The target was a bacterial GAF domain-containing protein.

Target sequence: MFHTVTYDGTREEQYGTVIRQLEALIEDEPNAIANLANASALLAQFLADINWAGFYLLDEQGLVLGPFQGLPACVRIPVGRGVCGTAAERKETMLVPDVHAFPGHIACDAASQSEIVVPLLTADGRLIGVLDIDSPILNRFDDIDRVQLERFAAVLSARLG

Starting minibinder: QDYYRFSKAEIERYAKEFEAARAEWGKEMKRQGYSKKEIGEKFIDFIDNFYDNFVEKVKKERQ

Predicted structure:
């Protein structure tokens, strides 16, 4: 049974608490779907002013929708297409202040205005998928979010890969 | 646990240095023959230690 957790301190301190919560949730659980589902729920609980948080997982044909919180989304995204496909292709975080200014943006939810997509990379650098977070507010994500979400994604990827 | 606010330049540096450190660390883990499970557990420690060490390094540089 989940208990609501209040987050105190600076943004960096709050992210530290969230990352410790993630580590505890995944510590003894080997199932990837369970861990991704809990990670999505944890981020949706923690992050204000977002409308979607979840994962796309790499298969033979590209990215396929994994566990998430939010409204129904695009099921498949080709590598190299959209923000998620670009993050996967480059193995780099895409911090997008305005999704409508991003060349080739795939609009899965019309409410989304900004987006951050973080690659899930194993210890040996293999791409598992991407963490995707959307907001209905322009410029929602900043440099603090980038660093801390990269840490979050790396910890999660350590368990998945 | 000390938390630290990075400048834009430090964030870019963090990402670059982390990838380089992870790549070298990963080669060493493969050389030592650790199981996939062991590597995953050790990688979480690597991530946490890298972050803490990076914070300490940039704090010293700002003096």
């Amino acid at each position: 049974m989940f208990h609501t957790v209040t987050y105190d301190g600076t943004r960096e301190e709050q992210y530290g608490t969230v990352i410790r919560q993630l580590e505890a949730l995944i510590e003894d659980e080997p199932n990837a779907i369970a861990n991704l589902a809990n990670a999505s729920a944890l981020l949706a609980q923690f992050l204000a002013d977002i409308n979607w948080a979840g994962f796309y997982l790499l298969d033979e044909q590209g990215l396929v929708l994994g566990p998430f919180q939010g409204l129904p989304a695009c099921v498949r995204i080709p590598v190299g297409r959209g923000v998620c496909g670009t993050a996967a292709e480059r193995k780099e975080t895409m911090l997008v202040p305005d999704v409508h200014a991003f060349p080739g943006h795939i609009a899965c939810d019309a409410a989304s205005q900004s987006e951050i997509v973080v690659p899930l990379l194993t210890a040996d650098g293999r791409l598992i998928g991407v963490l995707d977070i959307d907001s209905p507010i322009l410029n929602r994500f900043d440099d603090i979010d980038r660093v801390q979400l990269e840490r979050f994604a790396a910890v999660l990827s350590a368990r998945l890969g | 646990q000390d938390y630290y606010r990075f400048s834009k330049a430090e964030i870019e540096r963090y990402a670059k240095e982390f990838e380089a450190a992870r790549a070298e660390w990963g080669k060493e883990m493969k050389r030592q023959g650790y199981s996939k499970k062991e590597i995953g557990e050790k990688f979480i420690d690597f991530i946490d230690n890298f972050y803490d060490n990076f914070v300490e390094k940039v704090k010293k540089e700002r003096q």

All structures and binding effects described here were predicted by computation, not measured.

The first mutant of the binder, Ile44→His + Tyr51→Val, was predicted to be severely damaging. In the starting design's second helix, Ile44 lay against the target's Glu23, Val155 and Ala158, while Tyr51 hydrogen-bonded to Gln148 and rested on Arg151. The mutant could not be placed reliably, perhaps because histidine suited the greasy patch poorly and valine lacked tyrosine's reach and hydroxyl.

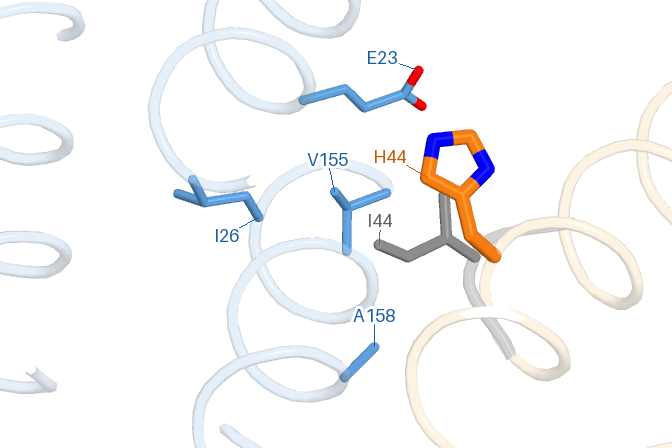
Ile44→His on the parent's pose near target Glu23, Val155 and Ala158, with the old side chain gray, the new one orange and the target blue. These views use one predicted model apiece and draw its polar contacts as dashes; the text counts only contacts that most of the models share.

Ile11→Val + Gly26→Ala, both in the first helix, was predicted to be highly advantageous and became the parent. Val11 kept isoleucine's contacts with the target's Asp143 and Val147 and added Arg146. Ala26 grazed target Ala123 and Asp124, where glycine had made no steady contact. The smaller valine may have seated better, and alanine generally steadies a helix, but their contributions could not be separated.

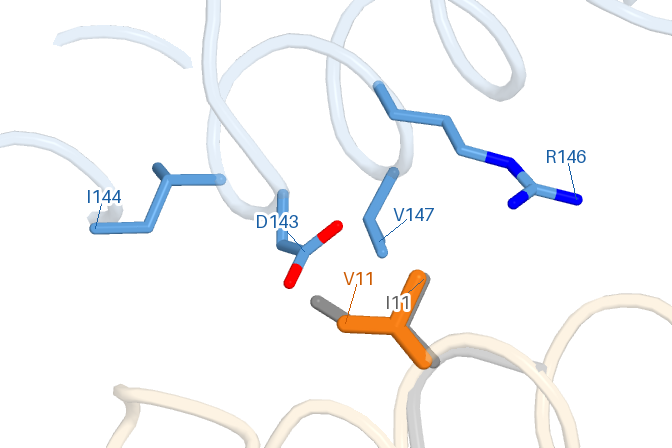
Ile11→Val beside target Asp143, Ile144, Arg146 and Val147.

Phe18→Leu + Ile47→Phe was predicted to be strongly deleterious. Ile47 had fitted against the target's Ala154 and Val155, and no dependable binding position emerged for the mutant. A rigid ring may have been too bulky there, though Phe18, with no lasting target contact, could have been supporting the binder's fold.

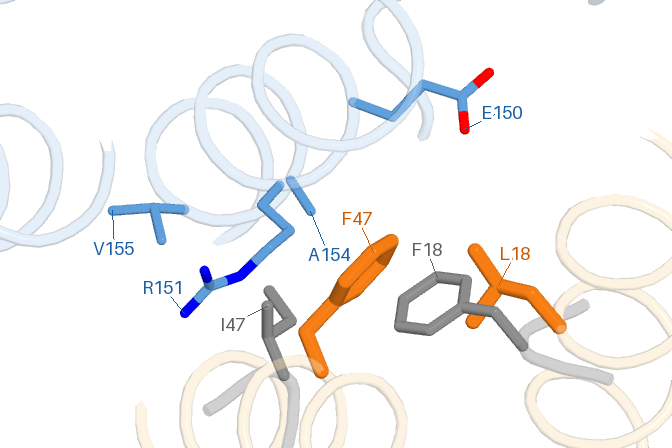
Ile47→Phe and Phe18→Leu with target Glu150, Arg151, Ala154 and Val155.

For Asp2→Gln + Arg22→Tyr, the predicted effect was very damaging. Position 2 made no steady target contact in either form. Like arginine, Tyr22 touched the target's Ala123 and hydrogen-bonded to its backbone, and it added a bond to the backbone of Gly125. The binder's Asp48 even gained a salt bridge with target Arg151, so the contacts did not explain the loss.

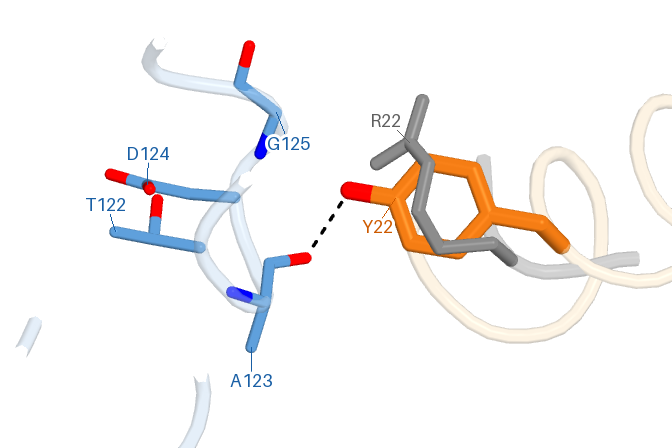
Arg22→Tyr at the target loop from Thr122 to Gly125.

Trp25→Phe + Glu41→Lys was predicted to be beneficial and was carried forward. In the first helix, Trp25 had only brushed the target's Ala123, whereas Phe25 settled against it and the neighboring Ala26 now leaned on target Asp124. The smaller ring plausibly let the helix approach this loop more closely. Position 41 had no steady target contact, although its charge reversal could also have mattered.

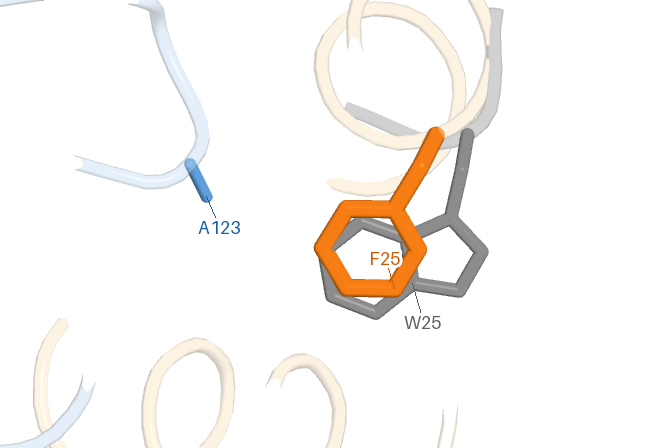
Trp25→Phe next to target Ala123.

Phe43→Val + Tyr51→Gln was predicted to be severely deleterious. In the parent's second helix, Phe43 spanned the target's Ala123 and Ala158, and Tyr51 lay along Gln148 and Arg151. The mutant's placement was uncertain. Valine was probably too short to bridge the alanines, and glutamine, though able to hydrogen-bond, offered no broad ring.

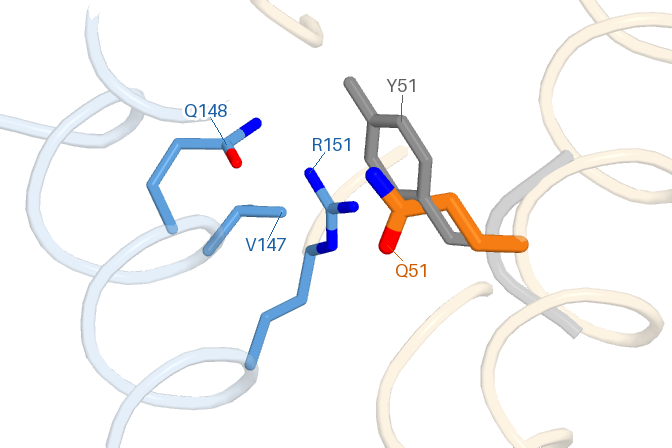
Tyr51→Gln on the parent's pose, with target Val147, Gln148 and Arg151.

Arg5→Tyr + Ile44→Lys was predicted to be highly damaging. In the binder's opening loop, position 5 moved from the target's Ile144 to Glu12, escaping the like charge of Arg11. Lys44 formed a salt bridge with target Glu23 but gave up Val155 and Ala158. An exposed ion pair may have been poor compensation for that hydrophobic contact.

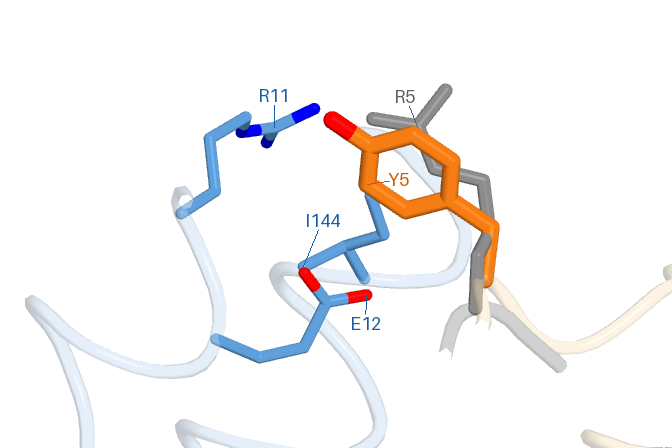
Arg5→Tyr near target Arg11, Glu12 and Ile144.

With Phe43→Glu + Tyr51→Leu, the prediction was strongly deleterious. No reliable complex was obtained, but glutamate would have put a charge between the target's Ala123 and Ala158, and leucine could not have kept the hydrogen bond to Gln148. Either change might have been responsible.

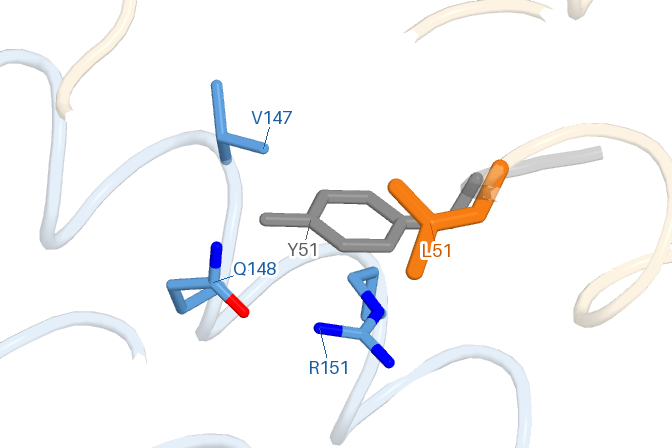
Tyr51→Leu on the parent's pose, with target Val147, Gln148 and Arg151.

Arg5→Leu + Phe43→Tyr was predicted to be neutral, and the parent stayed. Tyr43 held on to the target's Ala123 and Ala158 and added Ala154, suggesting there was room for a hydroxyl. Leu5 traded target Ile144 for Thr10 and Glu12. The binder's Tyr3 and Tyr4 gained contacts while Phe6 lost target Val147, so the opening loop seemed to rearrange without net benefit.

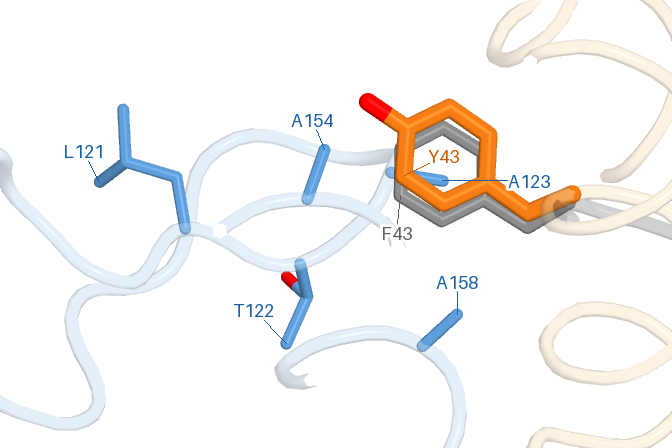
Phe43→Tyr among target Leu121, Ala123, Ala154 and Ala158.

Tyr3→Phe + Phe25→Trp was predicted to be damaging. Neither ring at position 3 engaged the target steadily. The restored tryptophan once more only skimmed the target's Ala123, and the binder's Ala26 lost Asp124. This supported the idea that the smaller ring fitted better at 25, although the accompanying swap prevented a clean test.

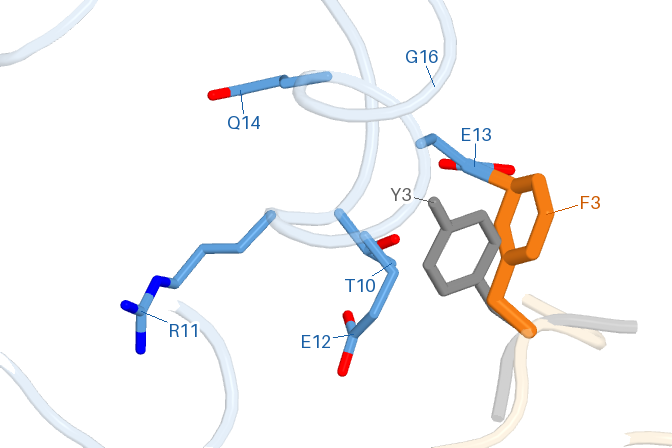
Tyr3→Phe near target Thr10, Arg11, Glu12 and Glu13.

Tyr4→Phe + Ile47→Pro was predicted to be severely damaging. Tyr4 had made only glancing contact with the target's Glu12, whereas Ile47 sat on Ala154 and Val155. The mutant found no convincing position. Proline was the likelier cause, since it lacks the backbone hydrogen that a helix needs and could have kinked the second one.

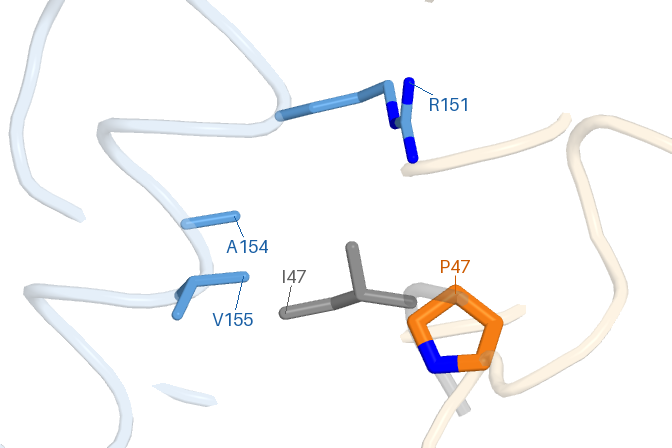
Ile47→Pro on the parent's pose, with target Arg151, Ala154 and Val155.

Tyr3→Arg + Phe6→Ile was predicted to be tolerated, though it did not replace the parent. Position 3 still had no steady partner. Ile6 covered the target's Val147 as phenylalanine had, and the binder's Tyr51 now reached that valine too. A branched hydrophobic side chain apparently served about as well as a ring at this loop position.

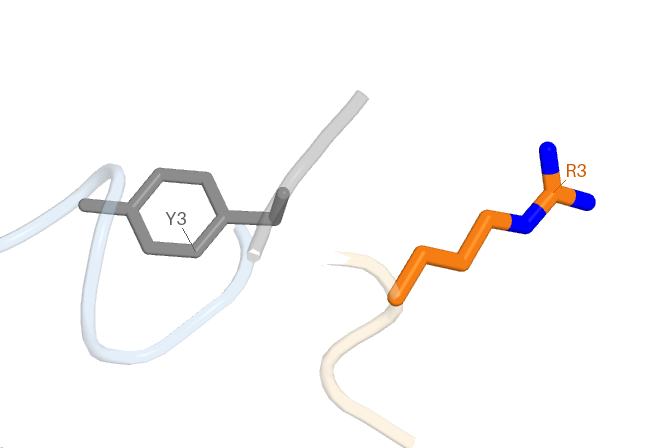
Tyr3→Arg with the parent laid onto the mutant's pose and no target residue near enough to draw.

The prediction for Tyr3→Phe + Lys8→Tyr was deleterious. Phe3 just reached the target's Arg11 and Ile144, and position 8, in the first helix, only grazed Asp143 before and after. Such faint contacts explained little. Removing a positive charge near the aspartate may have been costly, but Tyr3→Phe had now appeared in two poorer mutants and could not be excused.

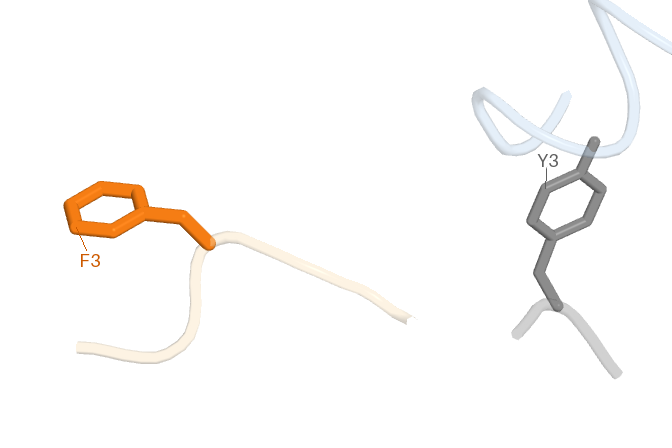
Tyr3→Phe with the parent laid onto the mutant's pose and no target residue near enough to draw.

Ala15→Pro + Ile47→Asn was predicted to be highly deleterious. Ala15 had lightly touched the target's Arg146 and Glu150, and the mutant could not be positioned with confidence. Proline probably disturbed the first helix, while asparagine would have set a polar amide against the target's nonpolar Ala154 and Val155.

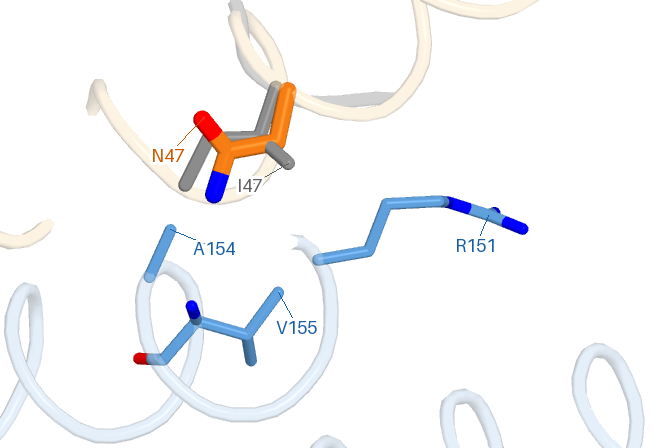
Ile47→Asn on the parent's pose, with target Arg151, Ala154 and Val155.

Tyr3→Val + Phe43→Met was predicted to be neutral and was not kept. Val3 made no steady contact, and Met43 retained the target's Ala158 but not Ala123. The binder's Phe25 and Ala26 also let go of that loop, while Phe18 gained target Ala154 and Arg22 moved its hydrogen bond to the backbone of Leu121. A long, flexible hydrophobic side chain seemed to permit a different but comparable fit.

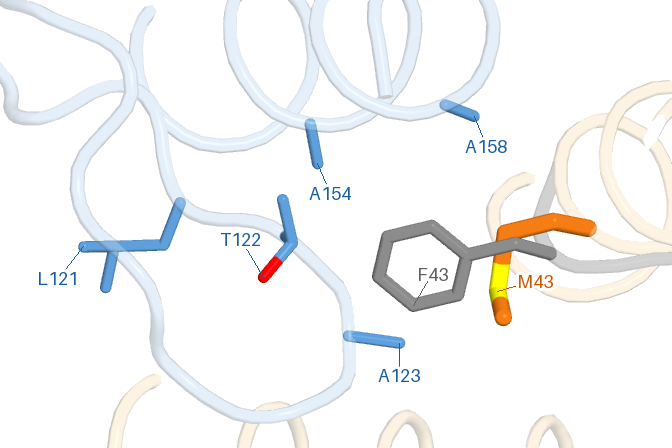
Phe43→Met among target Leu121, Ala123, Ala154 and Ala158.

Ala26→Glu + Lys36→Glu was predicted to be damaging. Glu26 still touched the target's Asp124, but now pressed one negative charge against another. In the second helix, Glu36 removed lysine's like-charge pairing with target Arg126 and made only faint contact with Gly161. The new repulsion at 26 may have outweighed that relief.

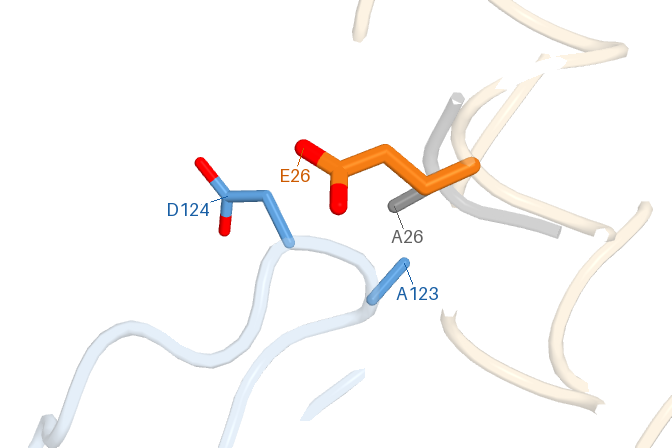
Ala26→Glu beside target Ala123 and Asp124.

Arg13→Gln + Lys36→Arg was predicted to be advantageous and became the parent. Position 13, in the first helix, had no steady target contact either way. Where lysine had sat near the target's positive Arg126, Arg36 rested on Gly161 and hydrogen-bonded to its backbone. Arginine's longer reach and multiple hydrogen-bond donors offered a plausible explanation, though Gln13 might have helped indirectly.

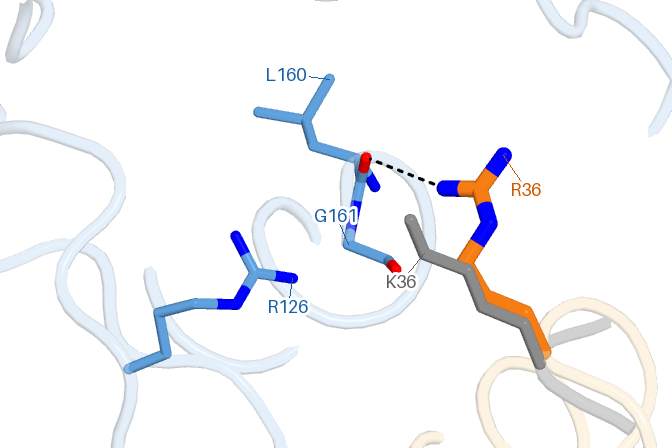
Lys36→Arg near target Arg126, Leu160 and Gly161.

Val11→Ile + Arg36→Lys, which restored two starting residues, was predicted to be deleterious. Ile11 kept the target's Asp143 and Val147 but lost Arg146. Lys36 still touched target Gly161, but without the hydrogen bond, and it again lay near Arg126. At least one of the two earlier swaps therefore appeared useful in its own right.

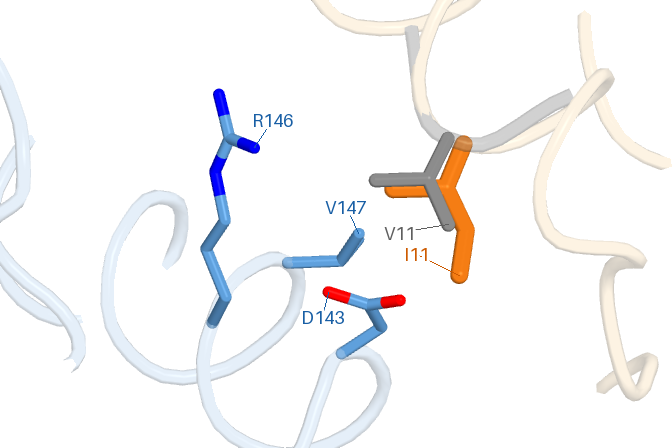
Val11→Ile beside target Asp143, Arg146 and Val147.

The best design carried Ile11→Val + Arg13→Gln + Trp25→Phe + Gly26→Ala + Lys36→Arg + Glu41→Lys. It was predicted to be highly advantageous relative to the start, with a confidently modelled interface.

Final sequence: QDYYRFSKAEVEQYAKEFEAARAEFAKEMKRQGYSRKEIGKKFIDFIDNFYDNFVEKVKKERQ

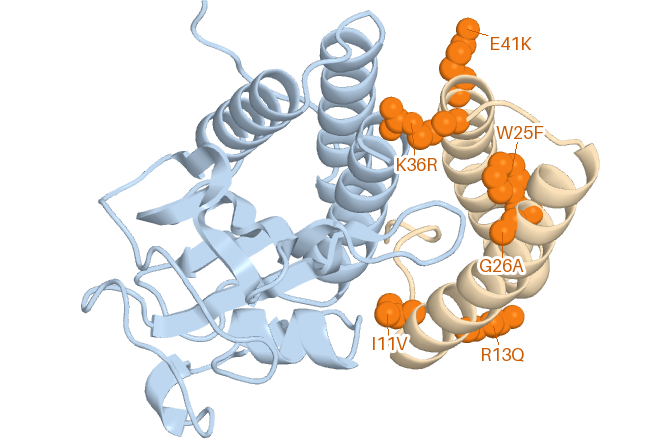
The final complex, with the target pale blue, the binder pale orange and side chains that differ from the start as orange spheres.

Against this target, the predictions favored a hydrophobic face on the binder's second helix: Ile44 and Ile47 over the target's Ala154, Val155 and Ala158, a large uncharged residue at 43 (Phe, Tyr or Met), and Tyr51 bonding to Gln148 while lying on Arg151. Every mutant that altered 44, 47 or 51 fared far worse, although each carried a second swap.

Elsewhere they favored a close fit. The binder's Val11, Tyr14 and a hydrophobic residue at 6 covered the target's Val147, while Arg22, Phe25 and the small Ala26 met its Ala123 and Asp124. Arg36 reached the backbone of target Gly161, and in the final model Arg5 and Lys8 formed salt bridges with target Glu12 and Asp143.

The predictions argued against proline in either helix, polar or charged side chains on the hydrophobic face, extra bulk at 25 or 47, and an acid facing the target's Asp124. They also gave little reason to chase new hydrogen bonds or salt bridges at the expense of hydrophobic packing.